Interviewer: The target is the iron donor protein CyaY from Myxococcia: MEEKVYRQLVDQAFARIDAAFEDADPDLAESALSQGTLTVTFNNRLRLIISPQTPVRQIWVAFRDRAWHLDHQADTGSWVDDRGQGVELYRLVEQLAHEQAGLQIRV

The starting binder is a nanobody, numbered sequentially along its chain: DVQLVESGGGVVQPGGSLRLSCVASGYTYTFNIMGWYRQAPGKEREKVAHISRRLITEYADSAKGRFTISRDESKNTVYLQMNSLRPEDTAAYYCRAYARSIRRSYWGQGTLVTVSS

Co-folded model of the target and the binder:
Amino acid sequence: MEEKVYRQLVDQAFARIDAAFEDADPDLAESALSQGTLTVTFNNRLRLIISPQTPVRQIWVAFRDRAWHLDHQADTGSWVDDRGQGVELYRLVEQLAHEQAGLQIRV
Amino acid sequence: DVQLVESGGGVVQPGGSLRLSCVASGYTYTFNIMGWYRQAPGKEREKVAHISRRLITEYADSAKGRFTISRDESKNTVYLQMNSLRPEDTAAYYCRAYARSIRRSYWGQGTLVTVSS
């Protein structure tokens, strides 16, 4: 995948996630994009960190002691973990927002 | 510069109704969340209700079934219809507007609601 295409796909993914928090109570969760990293801070002070990994053309997600390395799936437009566990980026964000803050968002 | 101005407070008997209004002026931002909070003497400020631009609402348990929040985007105004008022609803009511583009909330100066016989 060309770097230009990868960066466009990452920008689209991050904007999609950020927009999903547009209607969210900022006291429960707040997303912020800064210097290429997307952070979601929950009301329990835990942070979900979503960052690009350009050399490997992945999105990396960190939460507490867990991390996921996600590959783009061109046929679905999804980002799925590289270890075959079926973890998908947008569903993971929805799940964590619900578990940590009680939010019912759709990405 | 953003200003929020509440109106519609007053004195009513128990069981009565009031409609609060909050007008935002001087706006240069989209307010993703607008809402109502209240503070009774000697108590902490508490959320009453909020409403998003997509009209998704949330109510405190104390307000459910009695209060209705709504907003008019064309007038940059949020309303709180308060029915079946009780003495424990007596408080200063404050409007909040959250501009997500700058991660900032604005607050009004408050309007007083007194529910007494």

Where do they meet?

Designer: On an acidic patch of CyaY spanning helix residues D18, F21 and E22, the loop from D23 to D27, and strand residues E30 to A32. Structures and outcomes here are computed, not measured, with changes in binding reflecting how a model rates each variant's interface.

Interviewer: The first trial is I33->K/R54->K/R100->K in the binder. What do these residues touch?

Designer: I33 in CDR1 rests against the target's D23, R54 in CDR2 forms salt bridges with E22 and D23, and R100 in CDR3 engages D18, E22 and S31. The modelled interface deteriorates, and no reliable pose emerges. Added positive charge alone seems insufficient.

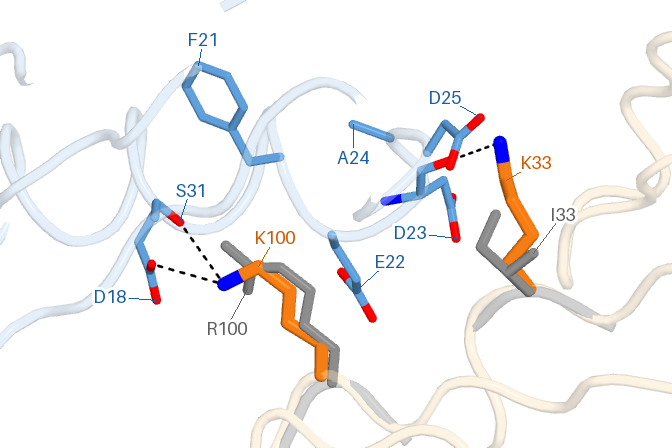
R100->K and I33->K near the target's D18, E22 and D23, with old side chains gray, new ones orange and target residues blue. Here and below, any dashes link polar atoms that lie close in one sampled model; the text counts only contacts that most of the models share.

Interviewer: What about Y98->Q in CDR3?

Designer: The tyrosine lies against the target's P26 and hydrogen-bonds to E30. Predicted affinity is much lower, and the binder's placement becomes uncertain. Glutamine can hydrogen-bond, but probably cannot replace a ring against proline.

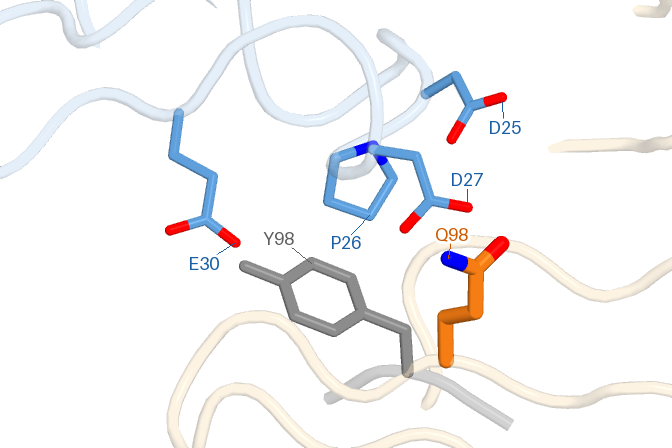
Y98->Q beside the target's P26 and E30.

Interviewer: And S52->G/R54->L/R96->Y?

Designer: S52 in CDR2 touches the target's D23, R54 pairs with E22 and D23, and R96 in CDR3 pairs with D27. The combination is predicted to destabilize the complex greatly, leaving no dependable pose. Removing two positive charges from an acidic site may be responsible.

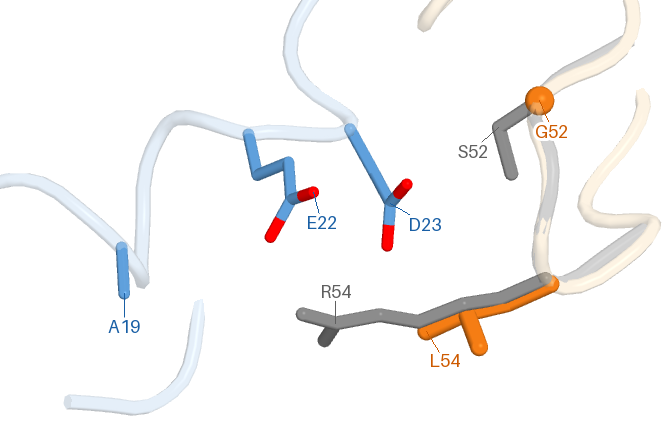
R54->L and S52->G near the target's E22 and D23, with the variant laid onto the earlier pose.

Interviewer: What does R96->L do alone?

Designer: It replaces the partner of the target's D27. The modelled interface deteriorates sharply, and the model cannot settle on a pose. Leucine presumably offers that carboxylate nothing.

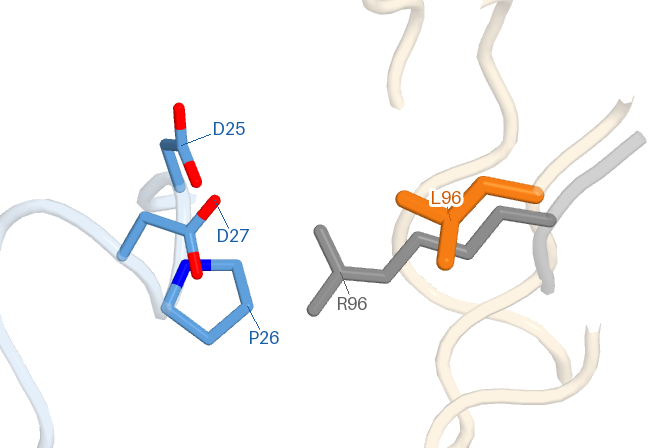
R96->L beside the target's D25, P26 and D27.

Interviewer: How does I33->Y fare?

Designer: The isoleucine touches the target's D23. Predicted affinity is lower. Tyrosine reaches P26 and hydrogen-bonds to D25, but the binder's H50 loses its contact with D25, so the ring may crowd its neighbour.

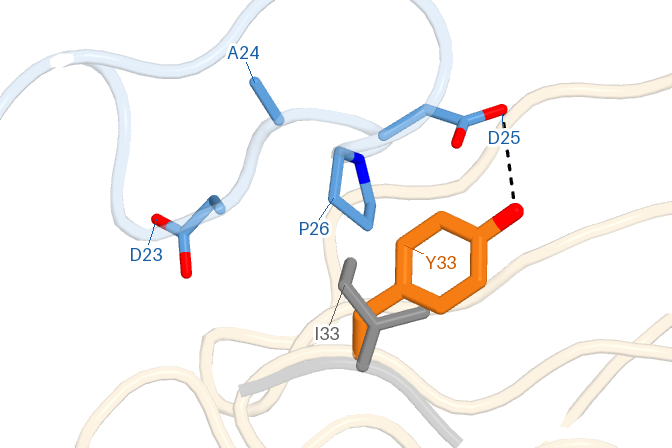
I33->Y along the target's loop from D23 to P26.

Interviewer: Next is R54->H, at the arginine pairing with the target's E22 and D23.

Designer: This is predicted to stabilize the complex, and it becomes the working design. Histidine touches both acids and hydrogen-bonds to D23. A shorter polar side chain may fit more easily here, even without salt bridges.

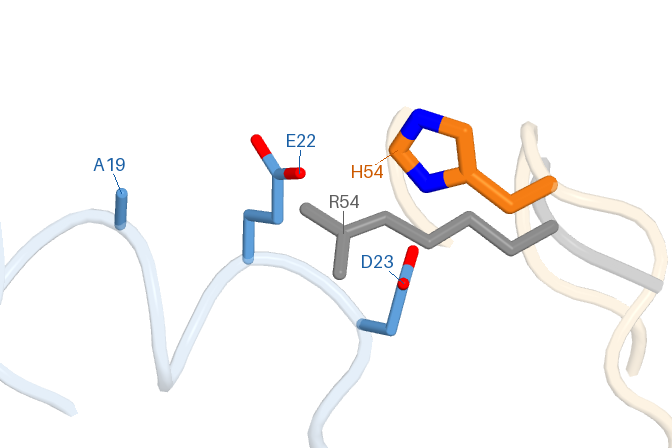
R54->H beside the target's E22 and D23.

Interviewer: And R100->H on that background?

Designer: The arginine pairs with the target's D18, touches E22, and hydrogen-bonds to S31 and D18's backbone. The modelled interface improves, so the working design now carries both histidines. H100 hydrogen-bonds to D18 and still touches E22. The binder's N32 gains contacts with E22 and D23, and R53 a salt bridge with E22, while S52 leaves D23 and H54 leaves E22. The loops seem to settle differently around the compact ring.

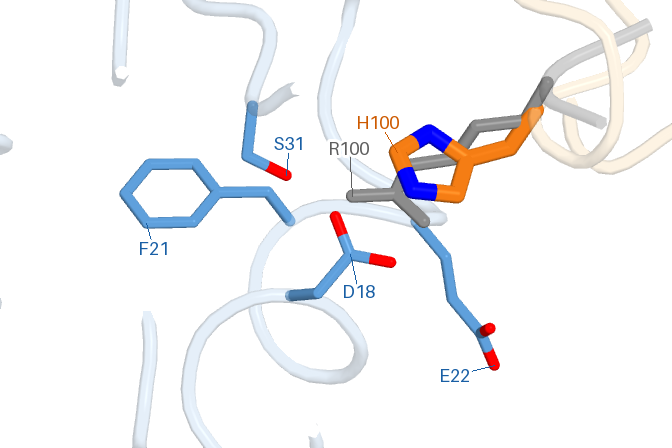
R100->H among the target's D18, E22 and S31.

Interviewer: What happens with Y98->R?

Designer: Y98 still contacts the target's P26 and E30. Predicted affinity is far lower. Arginine touches P26 and forms a salt bridge with E30, but the binder's R103 stops packing against E30 and R96 loses a salt bridge with D25. Charge apparently cannot stand in for the ring.

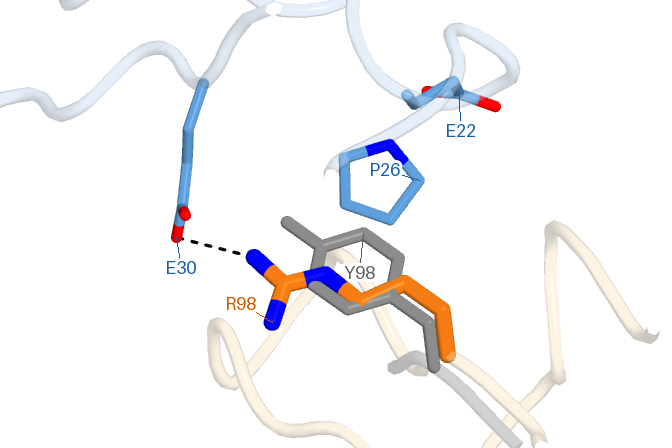
Y98->R near the target's P26 and E30.

Interviewer: Then comes H50->R/H100->K/R103->K.

Designer: H50 in CDR2 touches the target's D25, H100 meets D18 and E22, and R103 in CDR3 engages D18, E30 and S31. The modelled interface deteriorates badly. R50 reaches D23's backbone and K100 pairs with D18, but K103 merely rests against E30 and A32. The binder's N32 lets go of E22 and D23, which may matter, though no substitution is isolated.

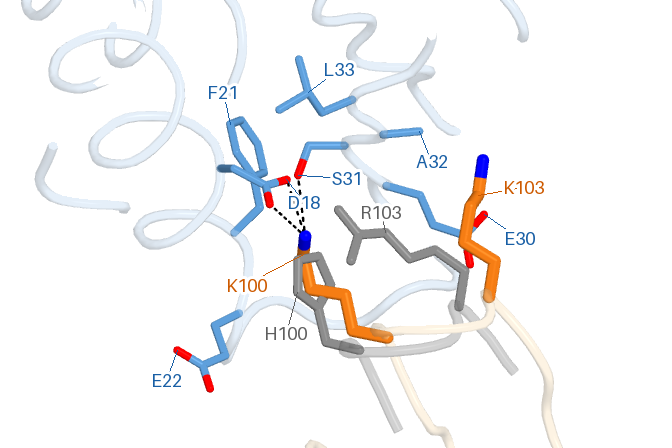
H100->K and R103->K near the target's D18, E22 and E30.

Interviewer: What about N32->P in CDR1?

Designer: The asparagine touches the target's E22 and hydrogen-bonds to its backbone and to D23. The substitution is predicted to destabilize the complex severely. Proline still touches E22 but cannot donate either hydrogen bond, the likely cost.

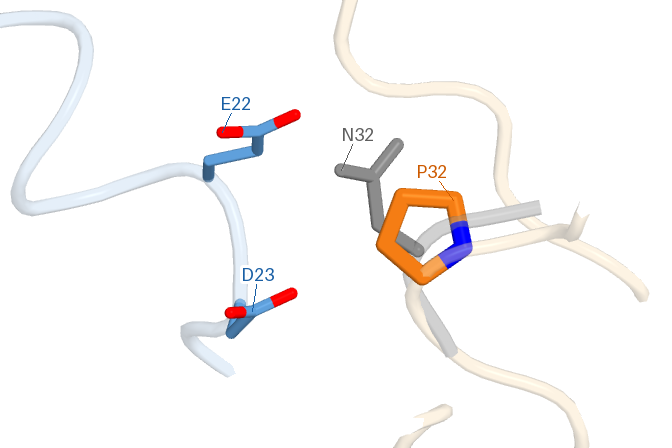
N32->P beside the target's E22 and D23.

Interviewer: And R53->T/Y98->F/H100->F?

Designer: R53 in CDR2 pairs with the target's E22 and D23, Y98 hydrogen-bonds to E30, and H100 to D18. Predicted affinity is much lower. T53 only grazes D23, F98 keeps P26, and F100 lies against D18, F21 and E22. All three polar links vanish, which probably hurts on so acidic a surface.

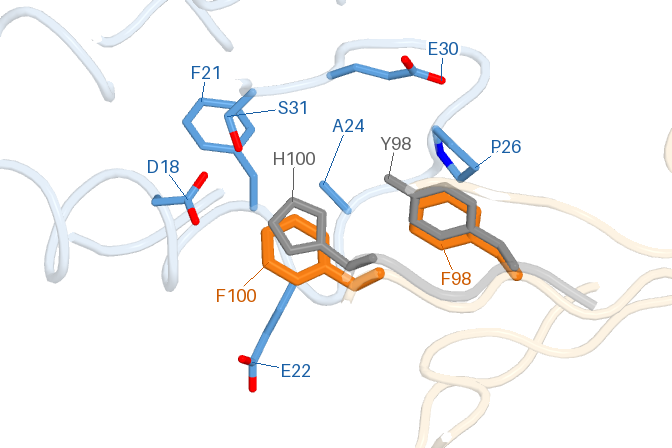
H100->F and Y98->F near the target's D18, F21, P26 and E30.

Interviewer: How about H54->R/Y98->R/H100->R?

Designer: These residues hydrogen-bond to the target's D23, E30 and D18, respectively. The modelled interface deteriorates. Each arginine forms a salt bridge, yet the binder's N32 again loses E22 and D23. The contacts do not explain why the setback is milder than with Y98->R alone.

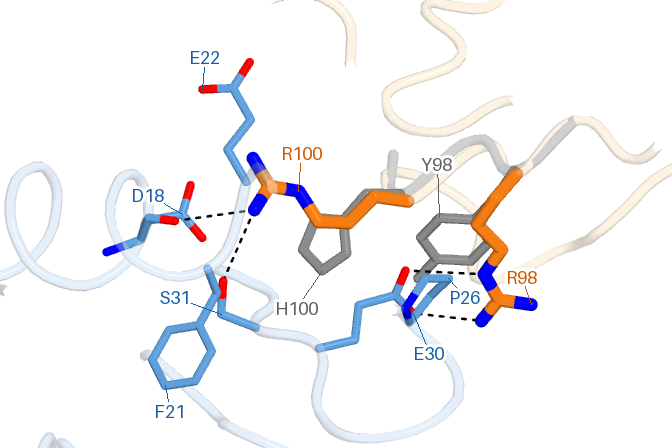
H100->R and Y98->R near the target's D18, P26 and E30, with the old binder laid onto the new pose.

Interviewer: What does R96->L do with both histidines present?

Designer: Here R96 pairs with the target's D25 as well as D27. Predicted affinity is lower, though the drop is smaller than before. Leucine makes no lasting contact, so the missing salt bridges probably explain it.

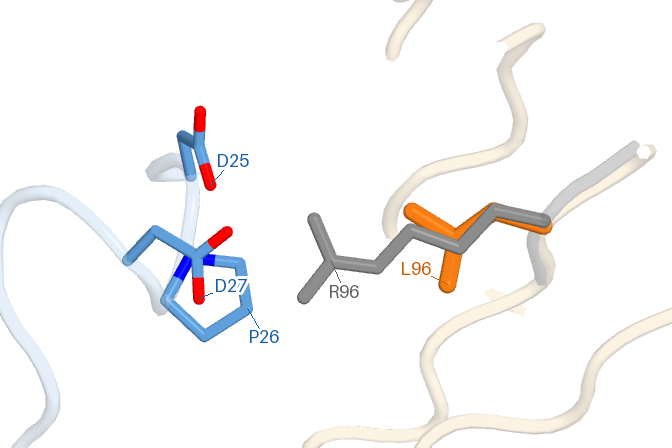
R96->L near the target's D25 and D27.

Interviewer: Next, H50->F/H100->Y/R103->V.

Designer: The old residues cover the target's D25, D18 and E22, and the strand at E30 and S31. The set is predicted to destabilize the complex heavily, and no trustworthy pose results. Bulkier or greasier side chains may suit these acids poorly, but their effects cannot be separated.

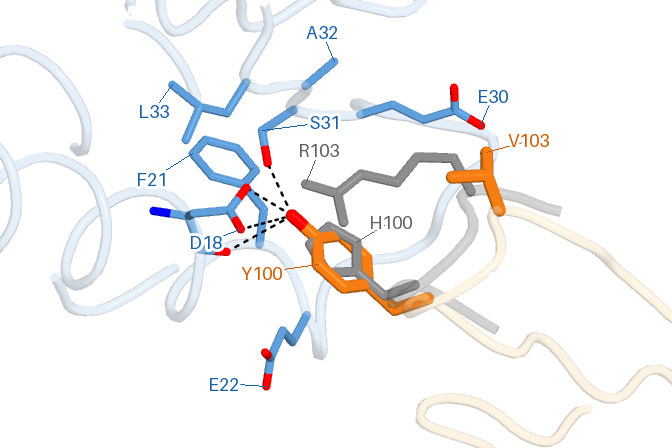
H100->Y and R103->V near the target's D18, E22 and E30.

Interviewer: And N32->R?

Designer: It replaces the asparagine bonded to the target's E22 backbone and D23. The modelled interface deteriorates steeply. Arginine touches E22 without forming a salt bridge, and the binder's H100 loses E22. As with proline, both hydrogen bonds disappear, suggesting that their geometry matters.

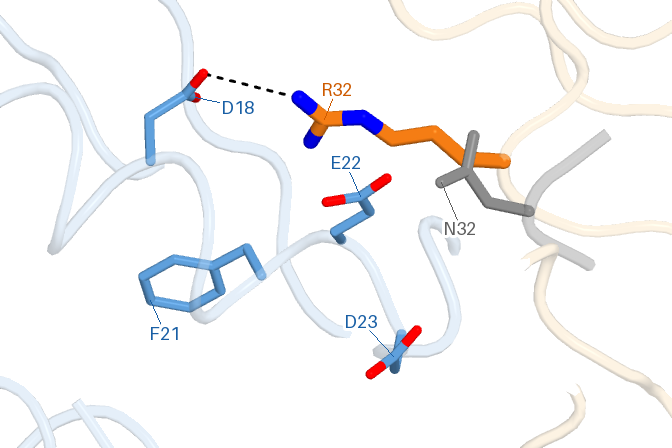
N32->R beside the target's E22 and D23.

Interviewer: What about H50->Y?

Designer: H50 rests against the target's D25. Predicted affinity is lower. Tyrosine keeps that contact, and the binder's framework Y37 gains a hydrogen bond to D27, so the contacts leave this result unexplained.

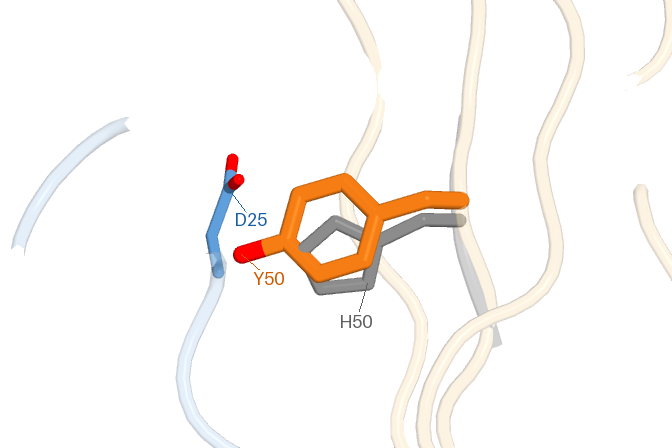
H50->Y beside the target's D25.

Interviewer: How does R96->F fare?

Designer: It takes away the arginine pairing with the target's D25 and D27, and is predicted to destabilize the complex. Phenylalanine just brushes P26, and the binder's E58 ends up near the like-charged D25. As with leucine, the positive charge is probably missed.

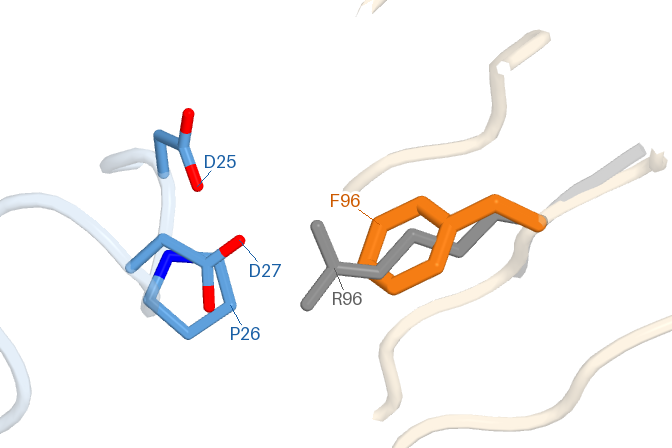
R96->F beside the target's D25, P26 and D27.

Interviewer: And H54->N?

Designer: H54 hydrogen-bonds to the target's D23. Predicted affinity is essentially unchanged, and the working design keeps histidine. Asparagine scarcely reaches D23, so that bond seems dispensable, and the earlier gain may owe more to removing arginine.

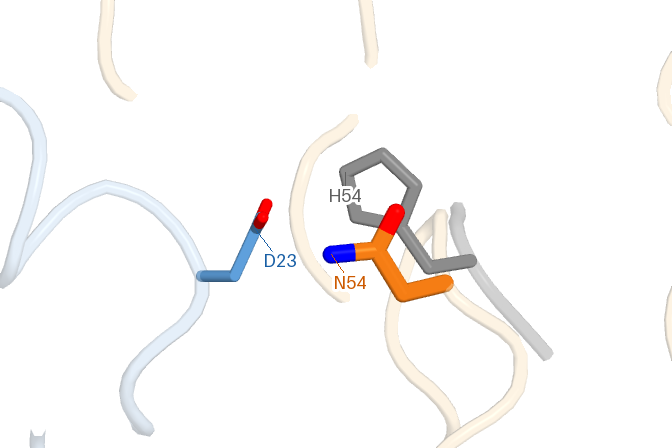
H54->N beside the target's D23.

Interviewer: What happens with I33->L/T57->A/R103->S?

Designer: I33 now touches the target's D23, A24 and D25, T57 in CDR2 has no stable contact, and R103 engages D18, E30 and S31. The modelled interface improves, and all three enter the working design. L33 touches only D23, A57 stays clear, and S103 hydrogen-bonds to E30. The binder's H100 gains packing against D18 and S31, perhaps using room the arginine vacates, while R96 loses D25. No single substitution can take the credit.

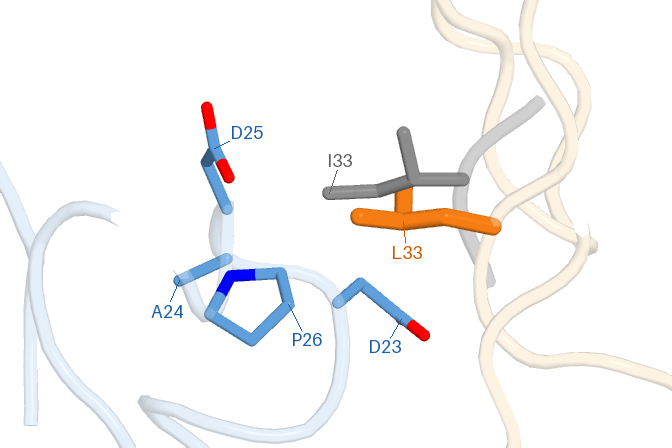
I33->L along the target's loop from D23 to P26.

Interviewer: Which design is best overall?

Designer: The one carrying I33->L/R54->H/T57->A/R100->H/R103->S. Its interface is confidently modelled, and its predicted affinity is far higher than at the start: DVQLVESGGGVVQPGGSLRLSCVASGYTYTFNLMGWYRQAPGKEREKVAHISRHLIAEYADSAKGRFTISRDESKNTVYLQMNSLRPEDTAAYYCRAYAHSISRSYWGQGTLVTVSS

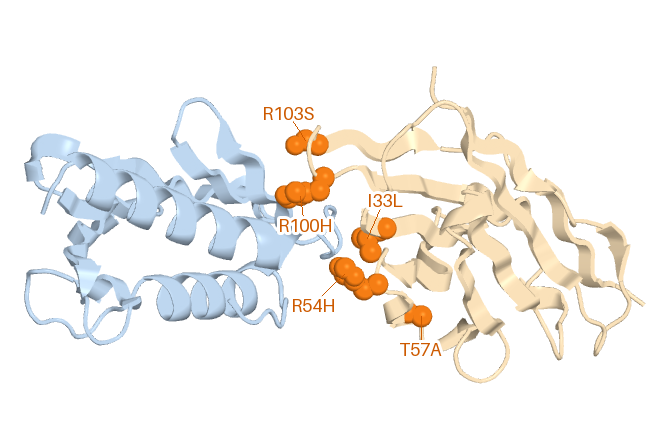
The final complex, with the target pale blue, the binder pale orange and side chains that differ from the start as orange spheres.

Interviewer: So what does this target want from a binder?

Designer: The predictions favor well-placed hydrogen bonds and selected salt bridges. The clearest preferences in the binder are asparagine at 32 for the target's E22 and D23, arginine at 96 for D27, tyrosine at 98 for P26 and E30, and histidine at 100 for D18. Histidine also beats tyrosine at 50, and histidine or asparagine suits 54. R53 and framework K47 supply further salt bridges, though neither is tested alone, and leucine at 33 and serine at 103 are supported only alongside alanine at 57.

The predictions argue against hydrophobic residues at 96, tyrosine at 33, and giving up the ring at 98 or the hydrogen bonds at 32. Above all, they discourage adding arginine or lysine simply because the surface is acidic.